The target was a bacterial HTH lysR-type domain-containing protein: MNDLSQRPSLNFLQTFETVARHLSFTLAAKELFITQAAVSHQIKVLEDYLGVKLFLRKNRRVYLTWERPENAPAV

The binder started as: SLEEVEEELELLDEAIEWYEEWIEEGRKHKRKMMRKNKEKMRRLREEGKHKEARELYDMIEGVARIQGRPAQEPLDEALRRRERARERRRRLLQ

All structures and binding outcomes here were predicted from modeled complexes, not measured.

The first mutant was E52->K/I66->M. Binder E52 grazed target R7 and Y49, while I66 rested on target L13, F16 and E17. The prediction flagged it as probably looser than the starting design. Methionine kept the same partners, but K52 put a positive charge beside target R7, suggesting repulsion.

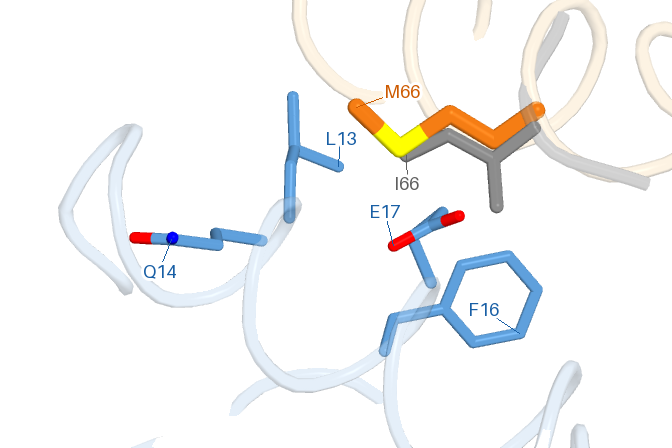
I66->M by target L13, F16 and E17, with the old side chain gray, the new orange and target residues blue. Each close-up shows one of several predicted models, with close polar atoms joined by dashes; the description keeps to bonds found in a majority of the models.

In M33->F/K36->M/N37->G, the original M33 and K36 lay against target V52, and N37 hydrogen-bonded to the target's L50 backbone. Carrying these mutations, the binder was greatly impaired in predicted binding. F33 added target L50, but glycine, lacking a side chain, lost the hydrogen bond, and binder K40 lost its own to target Y49. Those bonds may have been anchors.

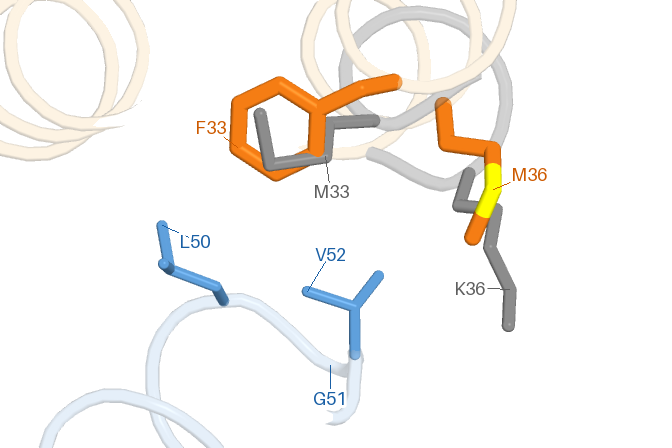
M33->F/K36->M beside target L50, G51 and V52.

Next came E25->V/L56->V/V63->Y. E25 brushed target W66 and E67, L56 held target Y49 through packing and a backbone hydrogen bond, and V63 met target F16. As a result of the mutations, predicted affinity fell sharply. The binder could not be placed reliably, leaving no contacts to explain why.

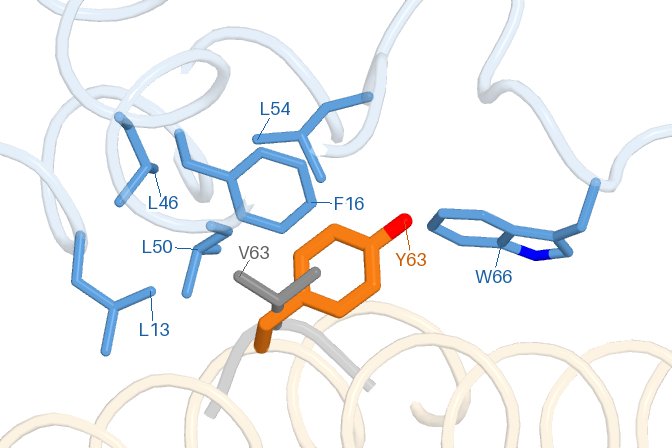
V63->Y among target L13, F16, L46 and L50.

W18->V/G62->W/Q67->Y replaced a tryptophan that packed and hydrogen-bonded along target P69 to P73, a glycine near target L13, and a glutamine on target F16 and W66. This mutant was flagged as probably far looser than the start. W62 and Y67 both found new partners, but V18 had no steady contact and binder A15 left target P73 and V75. Releasing that stretch perhaps outweighed the gains.

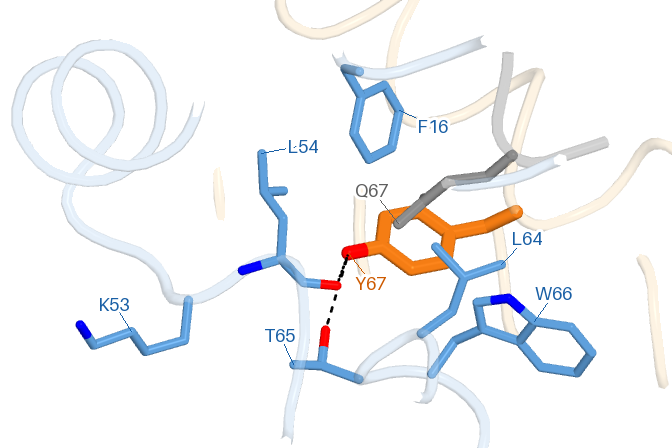
Q67->Y with target F16, L54, L64, T65 and W66.

W18->F/E21->R/V63->A changed that same tryptophan, a glutamate skimming target P69, and the valine on target F16. The binder carrying them had impaired predicted binding. F18 still covered target N71 to P73, but the hydrogen bonds to the target backbone disappeared, plausibly because phenylalanine lacks tryptophan's ring NH. A63 made only faint contact.

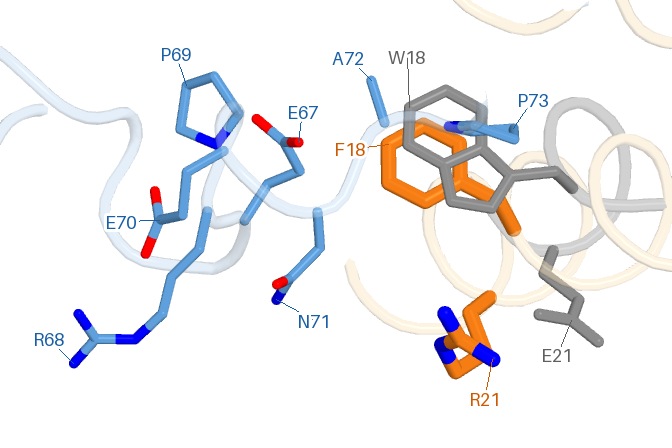
W18->F/E21->R along target E67 to P73.

Before W22->R/E52->M/R69->A, W22 leaned on target W66 and R68, while the other two hardly reached the target. Predicted affinity held, and the starting design was retained. R22 only grazed target W66 and E67, so the tryptophan's packing may have mattered little here, or its loss was offset.

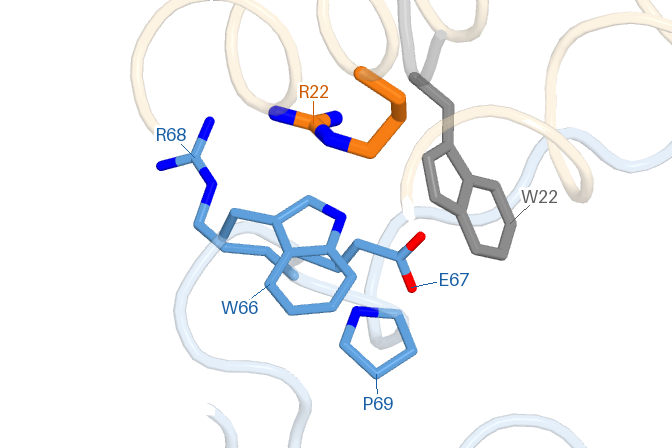
W22->R near target W66, E67 and R68.

H29->M/Q67->I altered two polar residues touching target W66, with Q67 also on target F16. The prediction flagged this mutant as probably tighter, making it the best design so far. M29 reached target V52 and L54, and I67 kept both aromatic partners. Nonpolar side chains likely suited this greasy surface better, though neither mutation was tested alone.

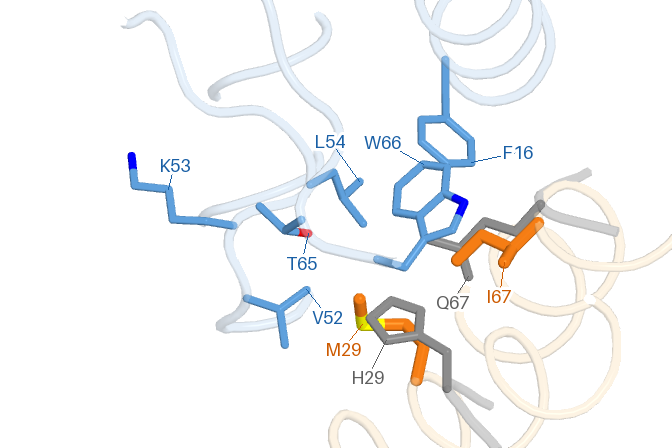
H29->M/Q67->I with target F16, V52, L54 and W66.

On that background came W18->V/P70->L/A78->L. W18 lay on target P69, A72 and P73; P70 and A78 had no steady partners. Carrying these, the binder improved in predicted binding, and all three were kept in the best design so far. V18 met target N71, L70 target A20 and W66, and L78 target V75, while binder W22 settled onto target L64, W66 and E67. The broader hydrophobic coverage probably more than repaid the loss of W18.

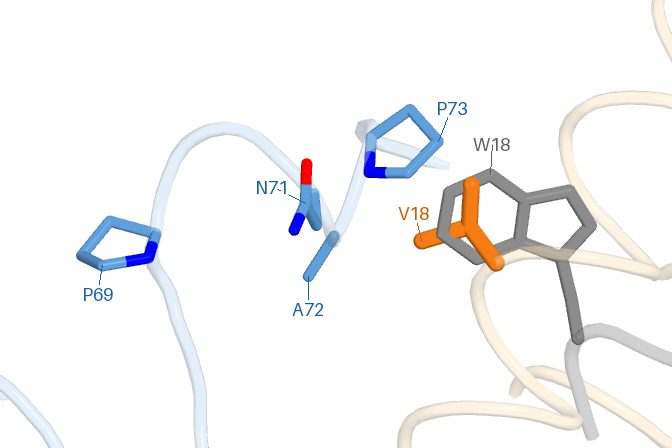
W18->V beside target P69, N71, A72 and P73.

W22->F/M29->H/I67->M changed three residues that now all touched target W66. As a result, predicted affinity decreased. F22 retained only target E67, and although H29 and M67 still reached target W66, binder L70 no longer did. Thinner packing around that ring was a likely cause.

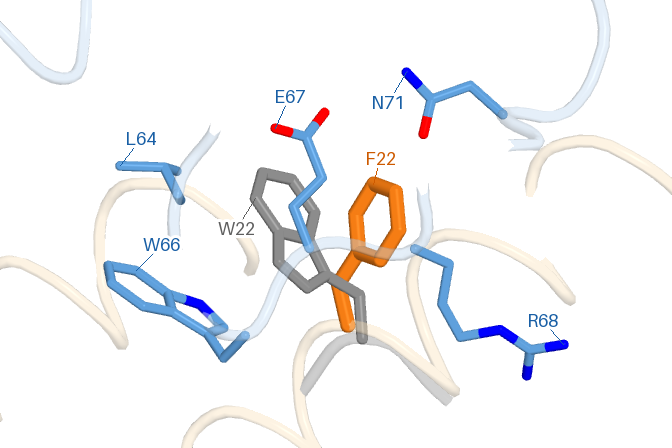
W22->F near target L64, W66 and E67.

In A15->L/Y19->L/I67->Y, the old A15 and Y19 skimmed target P73, and I67 sat on target F16 and W66. The mutant was flagged as probably much looser than the best design so far. Neither new leucine engaged. Y67 hydrogen-bonded to target W66 but traded target F16 for L64, and its bulk may explain why binder W22 and L70 lost target W66.

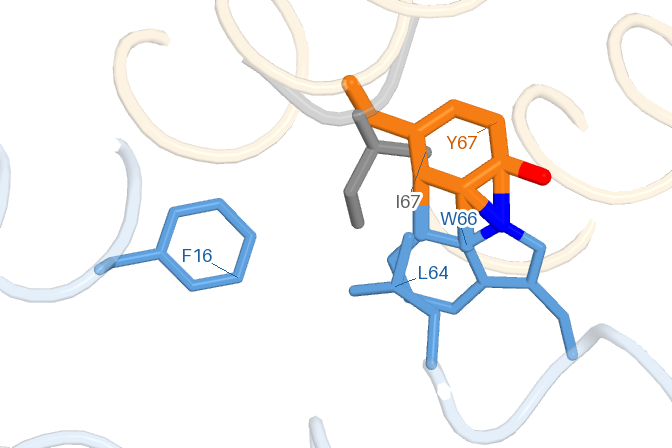
I67->Y among target F16, L64 and W66.

Y19->I/E25->W/N37->V replaced two marginal contacts and the asparagine bonded to the target's L50 backbone. With these, modeled binding was severely impaired. W25 covered target W66 and E67, while binder W22 lost target L64 and W66, and V37 could not supply asparagine's hydrogen bond. Either loss could have contributed.

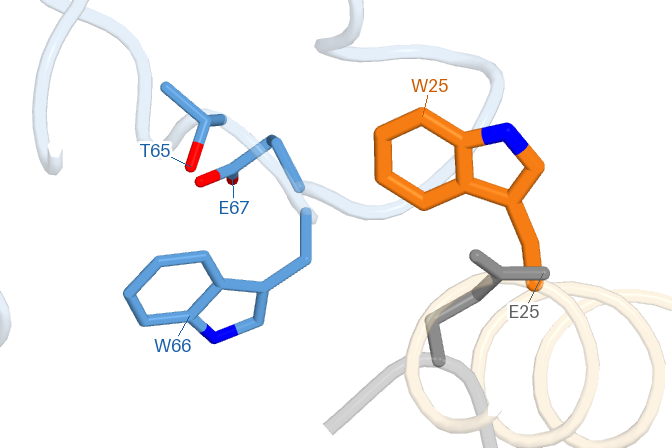
E25->W beside target T65, W66 and E67.

Then came K36->R/V63->A/E77->P. K36 brushed target L50 to V52, V63 nestled among target L13, F16, L46, L50 and L54, and E77 had no steady partner. Computed affinity held, and the mutations were not kept. A63 gave up most of that packing, but R36 hydrogen-bonded to the target's G51 backbone, possibly compensating.

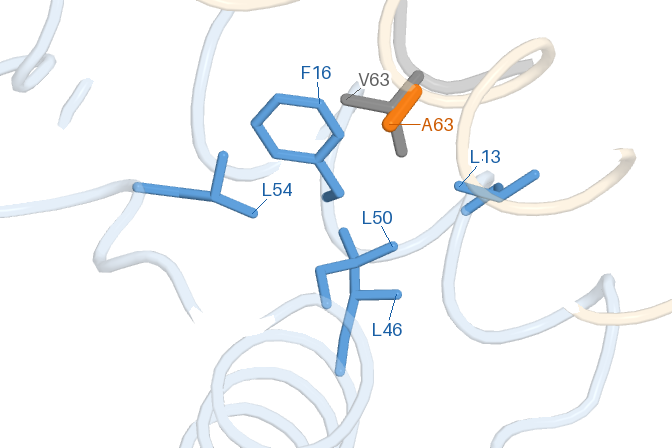
V63->A among target L13, F16, L46, L50 and L54.

A15->L/P74->M changed an alanine just reaching target P73 and a proline without steady contact. The prediction was probably looser binding than the best design so far. Neither new residue engaged, yet binder L70 and L78 lost target W66 and V75, respectively, suggesting an indirect cost.

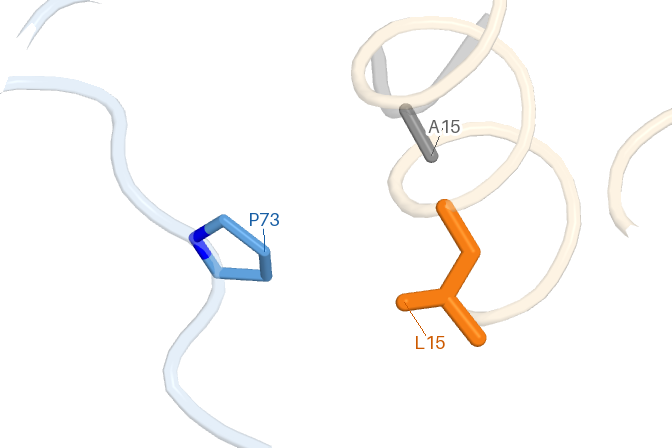
A15->L near target P73.

Before V18->A/E25->Y/P74->K, V18 touched target N71, E25 grazed target W66, and P74 had no regular partner. Carrying the three, the binder was impaired in predicted binding. A18 kept its partner, and Y25 took up target W66 as binder M29 and L70 lost it. As with W25, a large ring here may have competed with existing contacts.

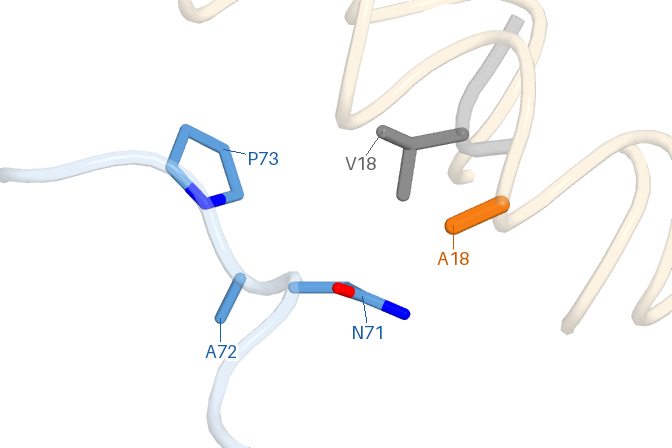
V18->A beside target N71, A72 and P73.

In I23->L/R31->K/R69->K, only R69 had a steady contact, a salt bridge to target E17. Predicted affinity held, so the best design so far stayed. Lysine preserved the charge and the bridge, and the other two remained off the interface, which probably explained the tie.

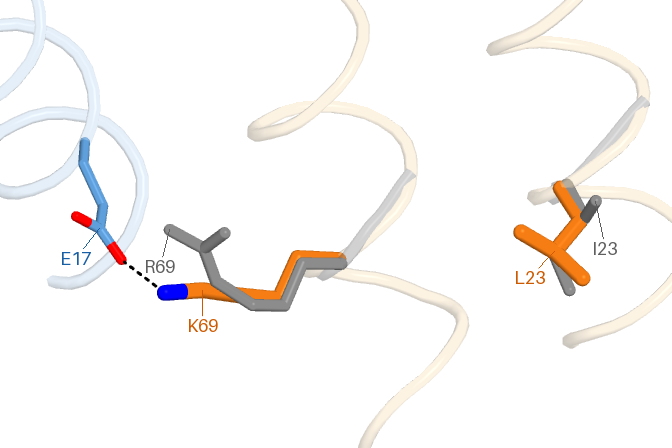
R69->K/I23->L, with target E17.

M33->R/L56->N changed the residues resting on target V52 and Y49, respectively. This mutant was flagged as probably far looser. No dependable pose emerged, so it was only an inference that polar side chains suited these packing sites poorly.

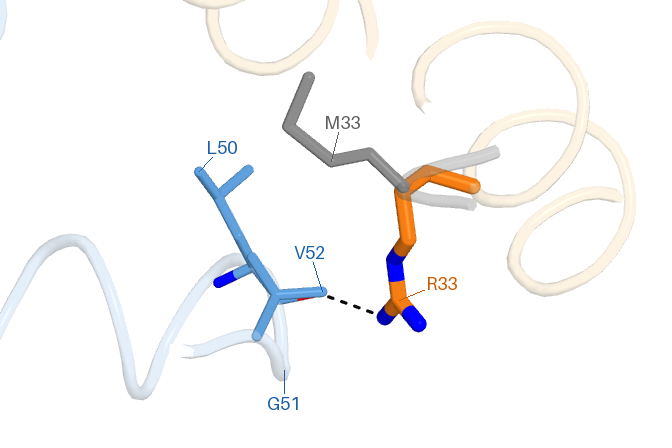
M33->R by target L50, G51 and V52.

L56->K/I60->W/I67->Y replaced the leucine on target Y49, an isoleucine skimming target L50, and the isoleucine on target F16 and W66. Carrying these, the binder was heavily impaired in modeled binding. K56 still held target Y49 and W60 reached target L50 and V52, but the binder shifted and Y67 again left target F16. Two bulky rings may have disturbed the fit.

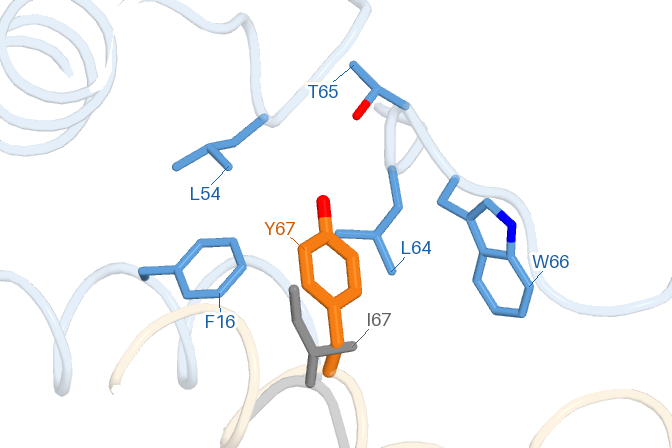
I67->Y with target F16, L54, L64 and W66.

V63->I/I67->Y/R69->K changed the valine in the target's hydrophobic patch, that same I67, and the arginine paired with target E17. As a result, predicted affinity decreased. I63 kept valine's partners, but K69 lost the bridge, Y67 left target F16, and binder W22 lost target L64 and W66. Since K69 had been tolerated earlier, tyrosine was the likelier cause, though never isolated.

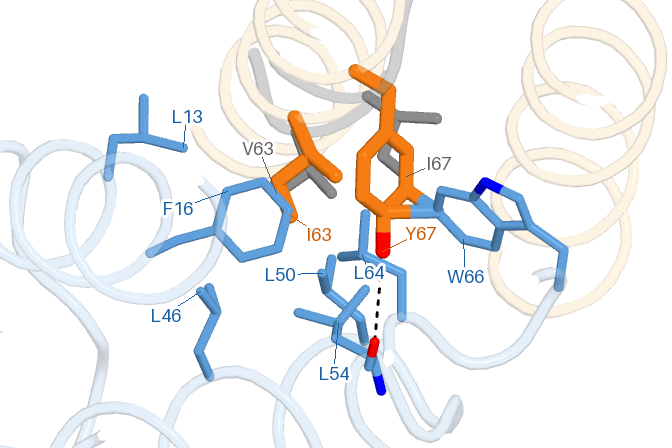
V63->I/I67->Y among target L13, F16, L50, L64 and W66.

The best design overall, predicted to bind far better than the start, carried W18->V/H29->M/Q67->I/P70->L/A78->L: SLEEVEEELELLDEAIEVYEEWIEEGRKMKRKMMRKNKEKMRRLREEGKHKEARELYDMIEGVARIIGRLAQEPLDELLRRRERARERRRRLLQ

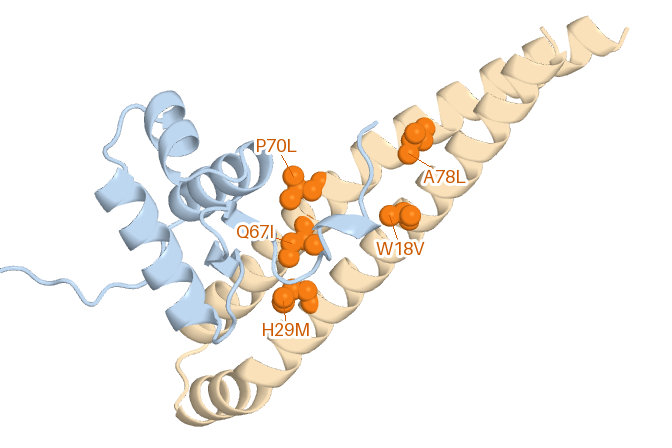
The final complex, with target pale blue, binder pale orange and mutated side chains as orange spheres.

Because mutations always came in groups, preferences at single positions remained inferences. The predictions favored surrounding target W66 with hydrophobic binder residues, namely W22, M29, I67 and L70, and reaching target V75 with L78. Binder M59, V63 and I66 covered the nonpolar patch around target L13, F16 and L50, although alanine at 63 was tolerated once. Nonpolar M33 and L56 on the binder suited target V52 and Y49. Polar support came from binder N37 and K40, donating hydrogen bonds to the target backbone, and from E55 and a positive residue at 69, pairing with target R7 and E17. The predictions disfavored binders with tyrosine at 63 or 67, aromatics at 25, leucine at 15, lysine at 52, or replacements for M33, N37 or L56. New contacts seldom helped when they came with thinner packing around target W66.